Interviewer: The target is an AAA domain-containing protein from Thermoprotei, possibly a single domain of it: MPNVITVTNQKGGTGKTTLSALLGIGLASKGYNVLLIDLDPQAHLSSLFVKITNLENVSDGAIEMAQDLRFNIRPINIGTRGRLGLIASGLNYIIKVYRGMIPSTDPYAIYKRIEREPAITRNYDYVICDTPPELFPPTIWGLFAADYIIIPSNLEELSILGTKLLIKEVLPEVIMYSKKNVRVLGMALINISKKYGQDTFNKLNDALTRFIRNLPVPVRERFYARPLFQARIHRHEELKDLPYRPRRWELPLKRVVDRSAELRIEVQSFVDELISRMSNFAGLQ

The starting minibinder is: MRSPNRKIFFRFAKLFLKKNKIDYKQVNDLDDLFDLLTKYPKKKKNPKTQETAKSWISIFKFLRKE

Folding the sequences together gives this model.
């Protein structure tokens, strides 16, 4: 059984998709087999690995997986030591709803398909679910599939209602109702300006710690003790336009990481901290 | 609400309404929720919010028939 990591925040523009892709590449570069599941109908994660015109009418993607229909794992052949696969999203989700599709009312729709699929359980160490920022069925399927939840954010997002809603209301519902022993790995800063000093990050971590401490005991004990990741992914100009490359069939994100020593080190440090946090939760069992 | 899955989806639909600053405090059952979702304004709203509301409408239209 792979470890399922769900990447989620309740606000767009938090670096969610970029973090999902960088985690996938980083884990696979370390020799792990990683399956990416794009649950966002905007298909931003899928567009990093698949030509956008091939995402206009998807009939075998993550939505079909949740609907208990046939789905396809697309291999991402970018030279990583470990396997990297994608179950894509499609831009046609809302058209399906207008045509009469009833999104699955089973919160565990994705988890059940993972658990029962030998092509996943035999071949992958990690599953990464990239969720939409909106609260609707694809997000719920991703949240209830999770063994671990990670919250990408920037400094502006940590002071806004979306992060409060996620921690105070959305995650407690997941923790209390999930059949799985869900753990919150913490919040990860991405697209961060280098102008911020360690005092800013220490104050943020202290504020998050106080916020989590006010949650009910069954909920707060599911959070990692230090809520803010120490590893950070700073703003990199070469990441700015990656989602839109219609004439390039090559997967530029891996090249950007390989060519940028600073970004490569940041991704490696982030992956190392991610593994360490998961290992610490497992050691408590 | 008769199944644990319906309770979960009912609660998340209310959180959707809360996030969008729609008064959900009068919502006590599936009929109330469906009525409020169908009255949700469509024009000049964020298209993604309208799309997510349609997903909820589709679900609760189906669940009301059970």
């Amino acid at each position: 059984m792979p470890n399922v990591i769900t990447v989620t925040n309740q606000k767009g523009g938090t670096g969610k998709t970029t973090l999902s892709a960088l985690l996938g590449i980083g884990l696979a570069s370390k020799g792990y087999n990683v399956l990416l599941i794009d649950l966002d109908p905007q298909a931003h994660l899928s567009s990093l690995f698949v030509k956008i015109t091939n995402l206009e009418n998807v009939s075998d993607g993550a939505i079909e997986m949740a609907q208990d229909l046939r789905f396809n794992i697309r291999p991402i052949n970018i030279g990583t030591r470990g396997r990297l696969g994608l179950i894509a999203s499609g831009l046609n989700y809302i058209i399906k709803v207008y045509r009469g599709m009833i999104p699955s009312t089973d919160p565990y729709a994705i988890y059940k398909r993972i658990e029962r699929e030998p092509a996943i359980t035999r071949n992958y160490d990690y599953v990464i679910c990239d969720t939409p920022p909106e609260l609707f069925p694809p997000t719920i399927w991703g949240l209830f599939a999770a063994d671990y939840i990670i919250i990408p954010s920037n400094l502006e997002e940590l002071s806004i209602l979306g992060t409060k809603l996620l921690i105070k209301e959305v995650l407690p519902e997941v923790i209390m109702y999930s059949k799985k022993n869900v753990r919150v790995l913490g919040m990860a800063l991405i697209n961060i300006s280098k102008k911020y000093g360690q005092d800013t990050f220490n104050k943020l971590n202290d504020a998050l710690t106080r916020f989590i401490r006010n949650l009910p005991v069954p909920v707060r004990e599911r959070f990692y003790a230090r809520p803010l990741f120490q590893a950070r992914i700073h703003r990199h100009e070469e990441l700015k336009d990656l989602p839109y490359r219609p004439r390039r069939w090559e997967l530029p994100l891996k090249r950007v990481v390989d060519r940028s020593a600073e970004l490569r080190i940041e991704v490696q440090s982030f992956v190392d901290e991610l593994i360490s946090r998961m290992s610490n939760f497992a050691g408590l069992q | 609400m008769r199944s644990p899955n319906r309770k979960i989806f009912f609660r998340f639909a209310k959180l959707f309404l809360k996030k969008n600053k729609i008064d959900y405090k009068q919502v006590n059952d599936l009929d109330d929720l469906f009525d409020l979702l169908t009255k949700y304004p469509k024009k000049k709203k964020n298209p993604k919010t309208q799309e997510t509301a349609k997903s909820w409408i589709s679900i609760f239209k189906f669940l009301r028939k059970e």

Designer: All structures and binding effects here are computed, not measured.

Interviewer: The first mutant is F16S + K19T. Binder F16 grazes target L135, while K19 hydrogen-bonds to the backbone of target Q10 and P133 and rests against L165. What happens?

Designer: The pair is predicted to destabilize the complex greatly. S16 bonds to the target's L135 backbone, but T19 only brushes Q10 and L135. Threonine probably lacks the reach for lysine's hydrogen bonds.

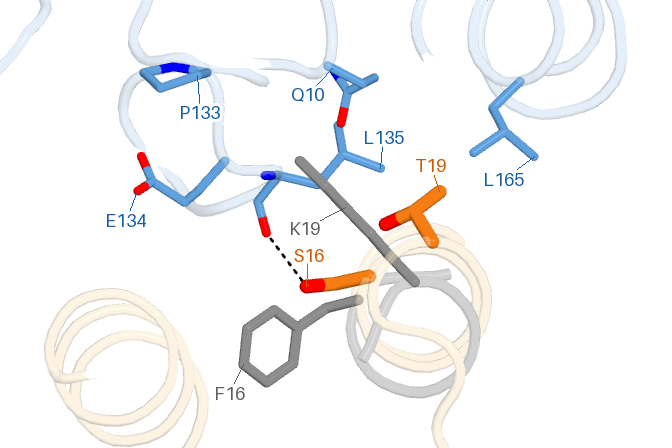
Binder F16S + K19T near target Q10, P133 and L135, with old side chains gray, new ones orange and target residues blue. Throughout, dashed lines are the polar contacts of just the one model drawn; the description keeps to bonds found in a majority of the models.

Interviewer: What about R11E + K19A? Besides K19's bonds, this involves R11, which forms a salt bridge with target E173 and leans on Y177.

Designer: I expect a weaker binder. E11 hardly meets target E173, whose charge it now shares, and alanine cannot make K19's hydrogen bonds. Either loss could be responsible.

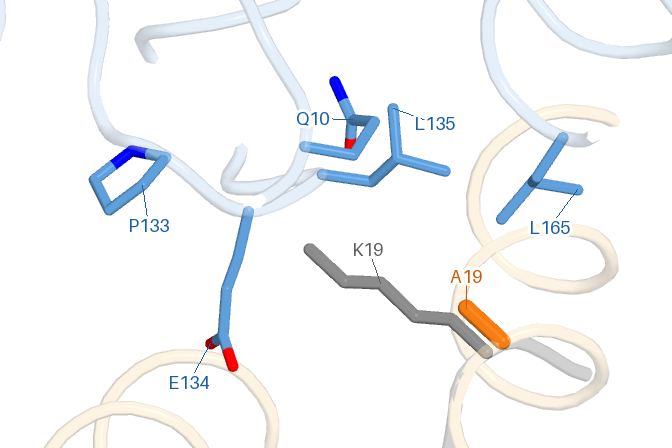
Binder K19A near target Q10, P133 and L165.

Interviewer: Take P4K + K48R. P4 has no steady partner; K48 touches target Q42 and pairs with the charge of E134.

Designer: Predicted stability is about the same. K4 skims target Y108 and Y177, while R48 bridges to D40 and hydrogen-bonds to Q42. Exchanging one acidic partner for another may be an even trade.

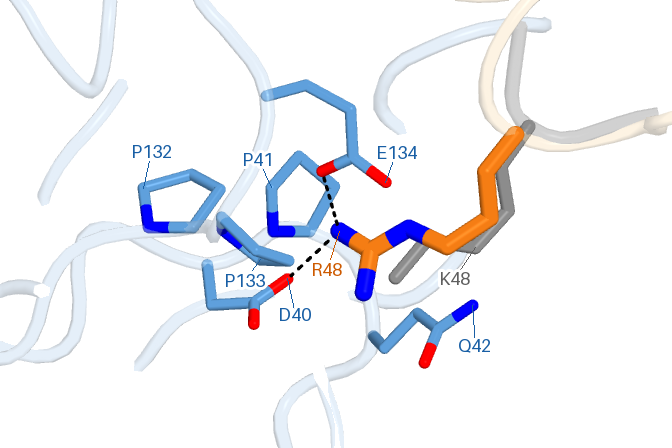
Binder K48R with target D40, Q42 and E134.

Interviewer: And F16E + E51A + S55V? F16 grazes target L135, E51 lies against I94, and S55 hydrogen-bonds to Y93.

Designer: These are predicted to destabilize the complex. E16 bonds to the target's L135 backbone, A51 still meets I94, and V55 touches V97, F136 and P137. Valine cannot bond to Y93, one possible cost among the changes.

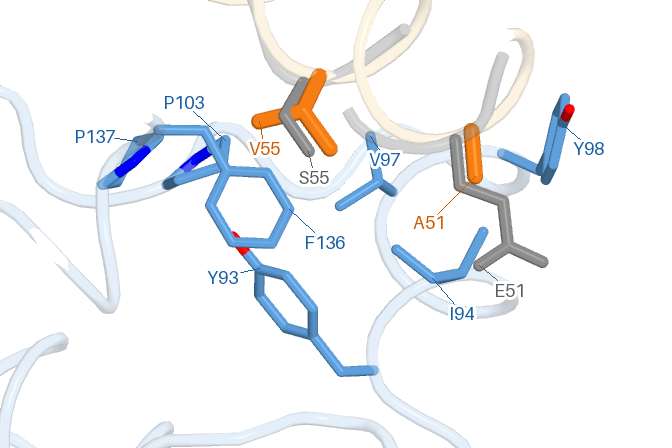
Binder E51A + S55V near target Y93, I94 and F136.

Interviewer: How does F16I + K48Y + E51D fare? The old residues meet target L135, Q42 and E134, and I94, respectively.

Designer: It should be a much weaker binder, and the prediction finds no reliable placement for it. Losing K48's salt bridge is plausible as a cause, but there are no contacts to check.

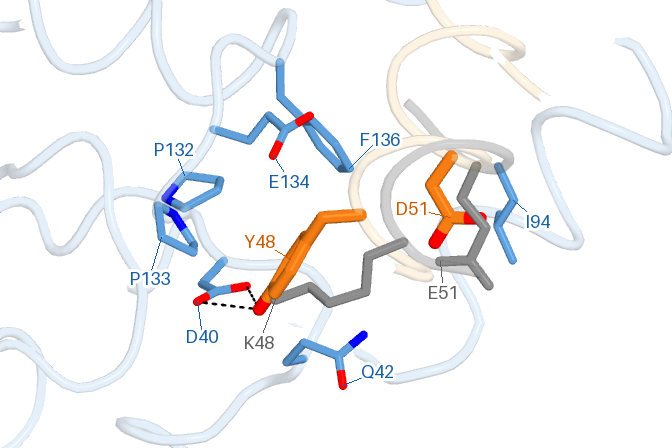
Binder K48Y + E51D near target Q42, I94 and E134.

Interviewer: Consider N5P + W56N. N5 touches target P107. W56 bonds to the backbone of target L135 and nestles among L135, F136, P137 and I140.

Designer: Severe destabilization is predicted, with no trustworthy binding geometry. Asparagine probably cannot cover that hydrophobic patch, and proline might also disturb the binder's first helix.

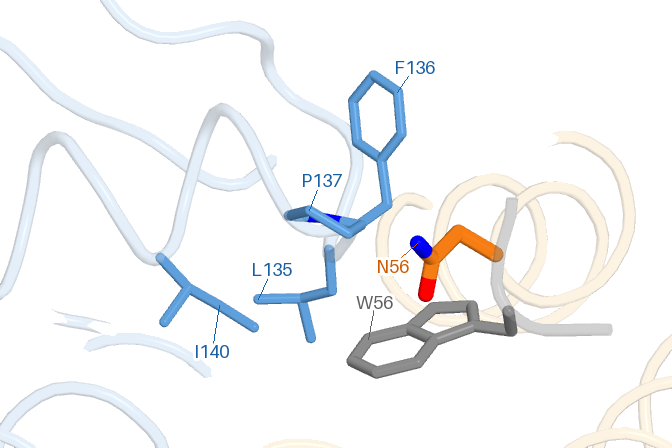
Binder W56N laid onto the starting pose, beside target L135, F136, P137 and I140.

Interviewer: What of K48R + T52V + F62K? K48 pairs with target E134, T52 contacts E134 and F136, and F62 sits against I102.

Designer: This is predicted to stabilize the complex and becomes the current lead. R48 now bridges both target D40 and E134, while V52 and K62 keep their predecessors' partners. Valine may suit F136 better than threonine does. K48R brought no gain alongside P4K, so I can't credit arginine alone.

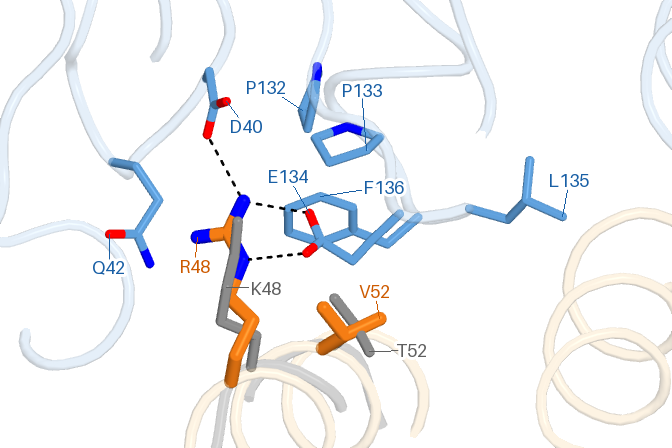
Binder K48R + T52V with target D40, E134 and F136.

Interviewer: On that lead comes P41Y + K54Y. Binder P41, in helix 2, has no lasting contact, and K54 touches and hydrogen-bonds to target Y98.

Designer: A stronger binder is expected, and these mutations join the current lead. Y41 hydrogen-bonds to target Y98, while Y54 lies against V97 and Y98. The tyrosines seem to divide the work, one supplying the bond and the other a broad nonpolar face.

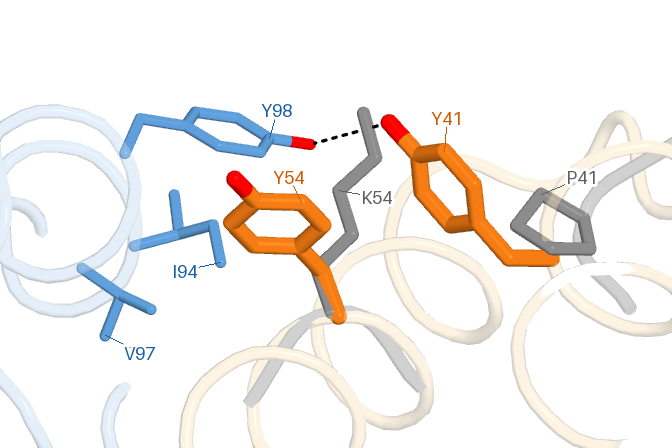
Binder P41Y + K54Y near target V97 and Y98.

Interviewer: Next is R11K + D29T + W56N. R11 meets target E173 and Y177, D29 is in a loop without steady contacts, and W56 covers the patch from L135 to I140.

Designer: The complex is predicted to be far less stable. K11 keeps the salt bridge but leaves target Y177, and T29 stays unengaged. N56 retains the backbone bond yet rests only against F136. Both W56N mutants suggest that tryptophan's large ring matters beyond its hydrogen bond.

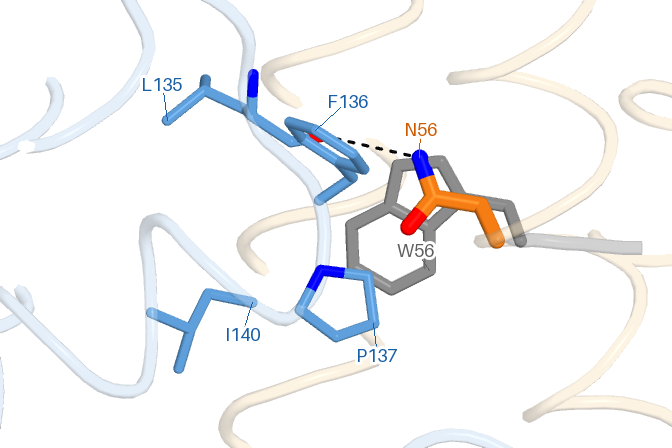
Binder W56N beside target L135, F136, P137 and I140.

Interviewer: What does Y41F + R48V do? Y41 bonds to target Y98, and R48 bridges D40 and E134.

Designer: Expected binding falls sharply. F41 lacks the hydroxyl and loses target Y98, while V48 keeps only contact with Q42. Hydrophobic replacements apparently cannot stand in for these polar links, though their effects aren't separable.

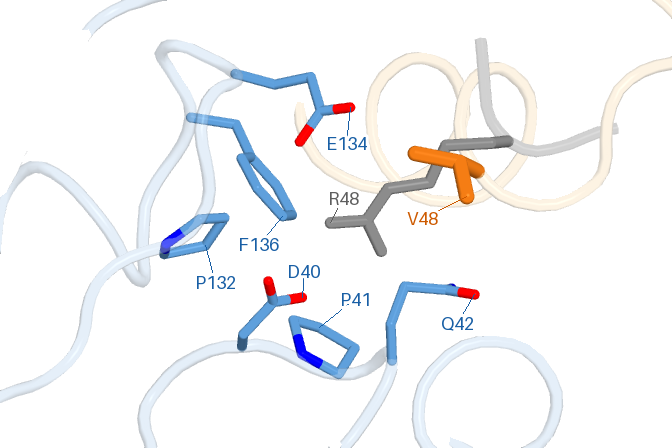
Binder R48V near target D40, Q42 and E134.

Interviewer: How about N5D + F16W, where N5 touches target P107 and F16 just reaches L135?

Designer: Predicted stability hardly moves. W16 settles against target L135, while D5 keeps P107 but brings its negative charge near D106. The effects may cancel, or both may be small.

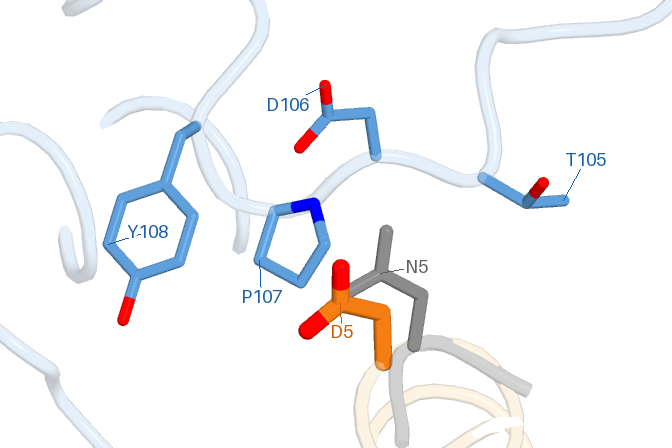
Binder N5D near target D106 and P107.

Interviewer: And N5E + F9L? N5 meets target P107, and F9 spans T105, P107, P137 and I140.

Designer: It is expected to bind about as well as the current lead. E5 also sits near target D106, and L9 keeps only T105. The contacts don't explain why that costs so little.

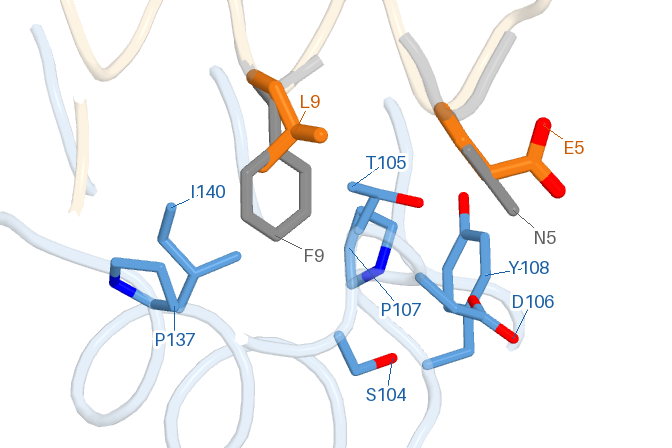
Binder N5E + F9L near target T105, D106 and P107.

Interviewer: Take R48Y + S58D. R48 pairs with target D40 and E134; S58 lightly brushes V97 and M101 through P103.

Designer: A large loss of stability is predicted. Y48 still touches target Q42 and E134 but forms no salt bridges, and D58 only skims I102. Bulk probably cannot replace positive charge here, although D58 may contribute.

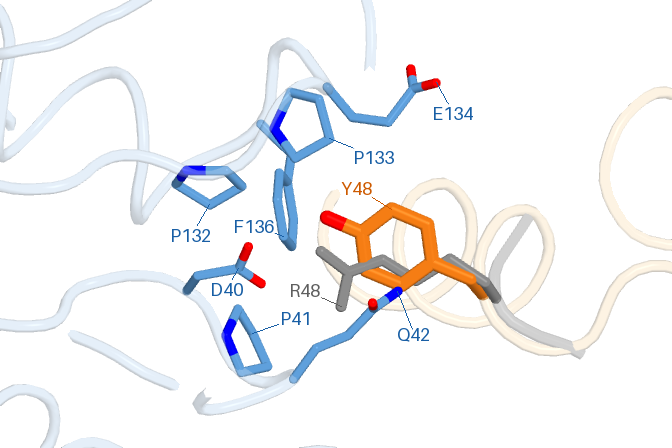
Binder R48Y with target D40, Q42 and E134.

Interviewer: What follows from F12N + K19W? F12 lies among target I140, F144, V170 and E173, and K19 bonds to the Q10 and P133 backbone.

Designer: A far weaker binder, by prediction. N12 bonds to target E173 but leaves F144 and V170. W19 contacts Q10, L135, L165 and V170 and bonds to E169, yet loses the backbone bonds. The new contacts seemingly cannot make up for the lost phenyl ring and lysine tip.

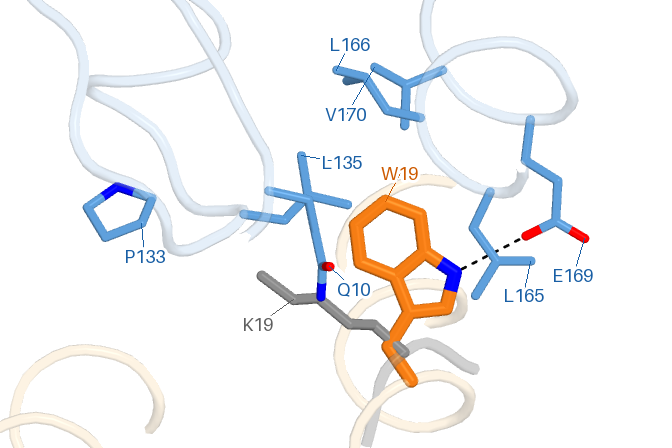
Binder K19W near target Q10, L165, E169 and V170.

Interviewer: Consider K19Y + S58G + I59K. K19 holds the target backbone, S58 makes glancing contacts, and I59 sits against target P103, T105 and P137.

Designer: This is predicted to destabilize the complex heavily, and no dependable pose emerges. Losing K19, loosening the helix with glycine, or putting a charge against prolines could each contribute.

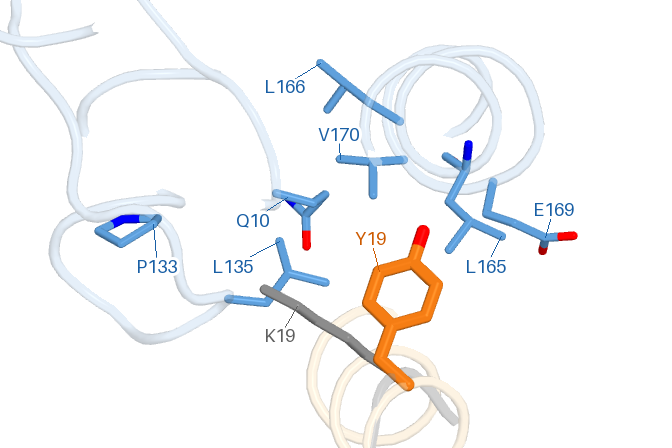
Binder K19Y near target Q10, P133 and L165.

Interviewer: What about I8M + F9W + R11Y? I8 touches target P107, F144 and Y177, F9 spans T105 to I140, and R11 pairs with E173.

Designer: Expected binding is essentially unchanged. M8 keeps the same partners, W9 bonds to the target's T105 backbone, and Y11 trades the salt bridge for a bond to the E169 backbone. That bridge appears replaceable, at least in this company.

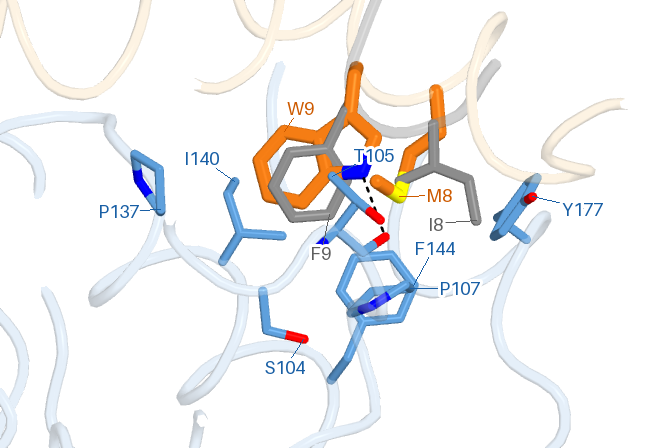
Binder I8M + F9W near target T105, P107, F144 and Y177.

Interviewer: And R48L + V52K? R48 bridges target D40 and E134, while V52 touches E134 and F136.

Designer: I expect a much weaker binder. L48 scarcely reaches target Q42, and K52 keeps valine's partners without forming a salt bridge. A positive charge at 52 apparently does not replace the one at 48.

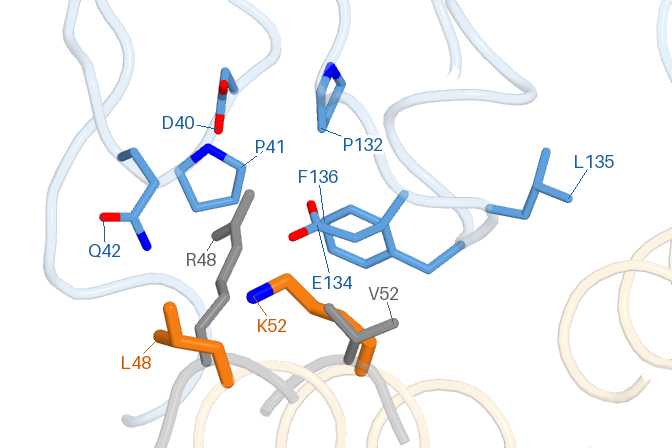
Binder R48L + V52K near target D40, E134 and F136.

Interviewer: Which design comes out best, and what does this target want?

Designer: The best carries P41Y + K48R + T52V + K54Y + F62K. It has a confidently modelled interface and is expected to be a much stronger binder than the start: MRSPNRKIFFRFAKLFLKKNKIDYKQVNDLDDLFDLLTKYYKKKKNPRTQEVAYSWISIFKKLRKE

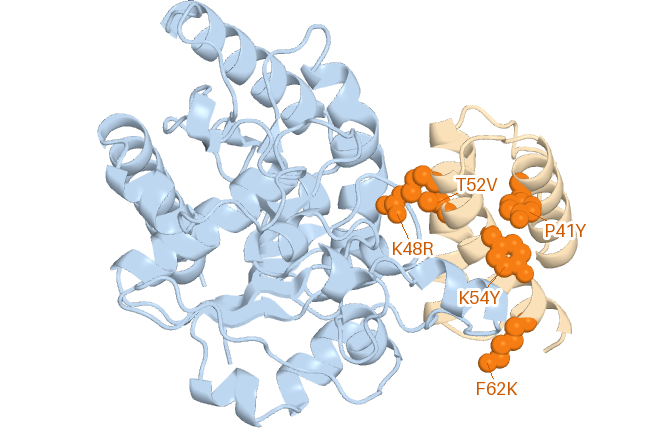
The final complex, with the target pale blue, the binder pale orange and changed side chains as orange spheres.

Designer: The predictions favor a hydrophobic center, with binder W56 over target L135, F136, P137 and I140, F12 against F144 and V170, and I59 beside P103 and P137. Around it, they favor long, positive side chains: K19 reaching the target's Q10 and P133 backbone, and R48 meeting D40 and E134. Tyrosines at binder 41 and 54 suit target Y98, and valine at 52 fits beside F136. Binder positions 5, 8, 9, 11 and 16 tolerate some substitutions.

They disfavor asparagine at binder 12 or 56, replacing K19, and uncharged residues at 48. Every mutant involved several mutations, so these preferences are inferences, best supported where the pattern repeats, at 19, 48 and 56.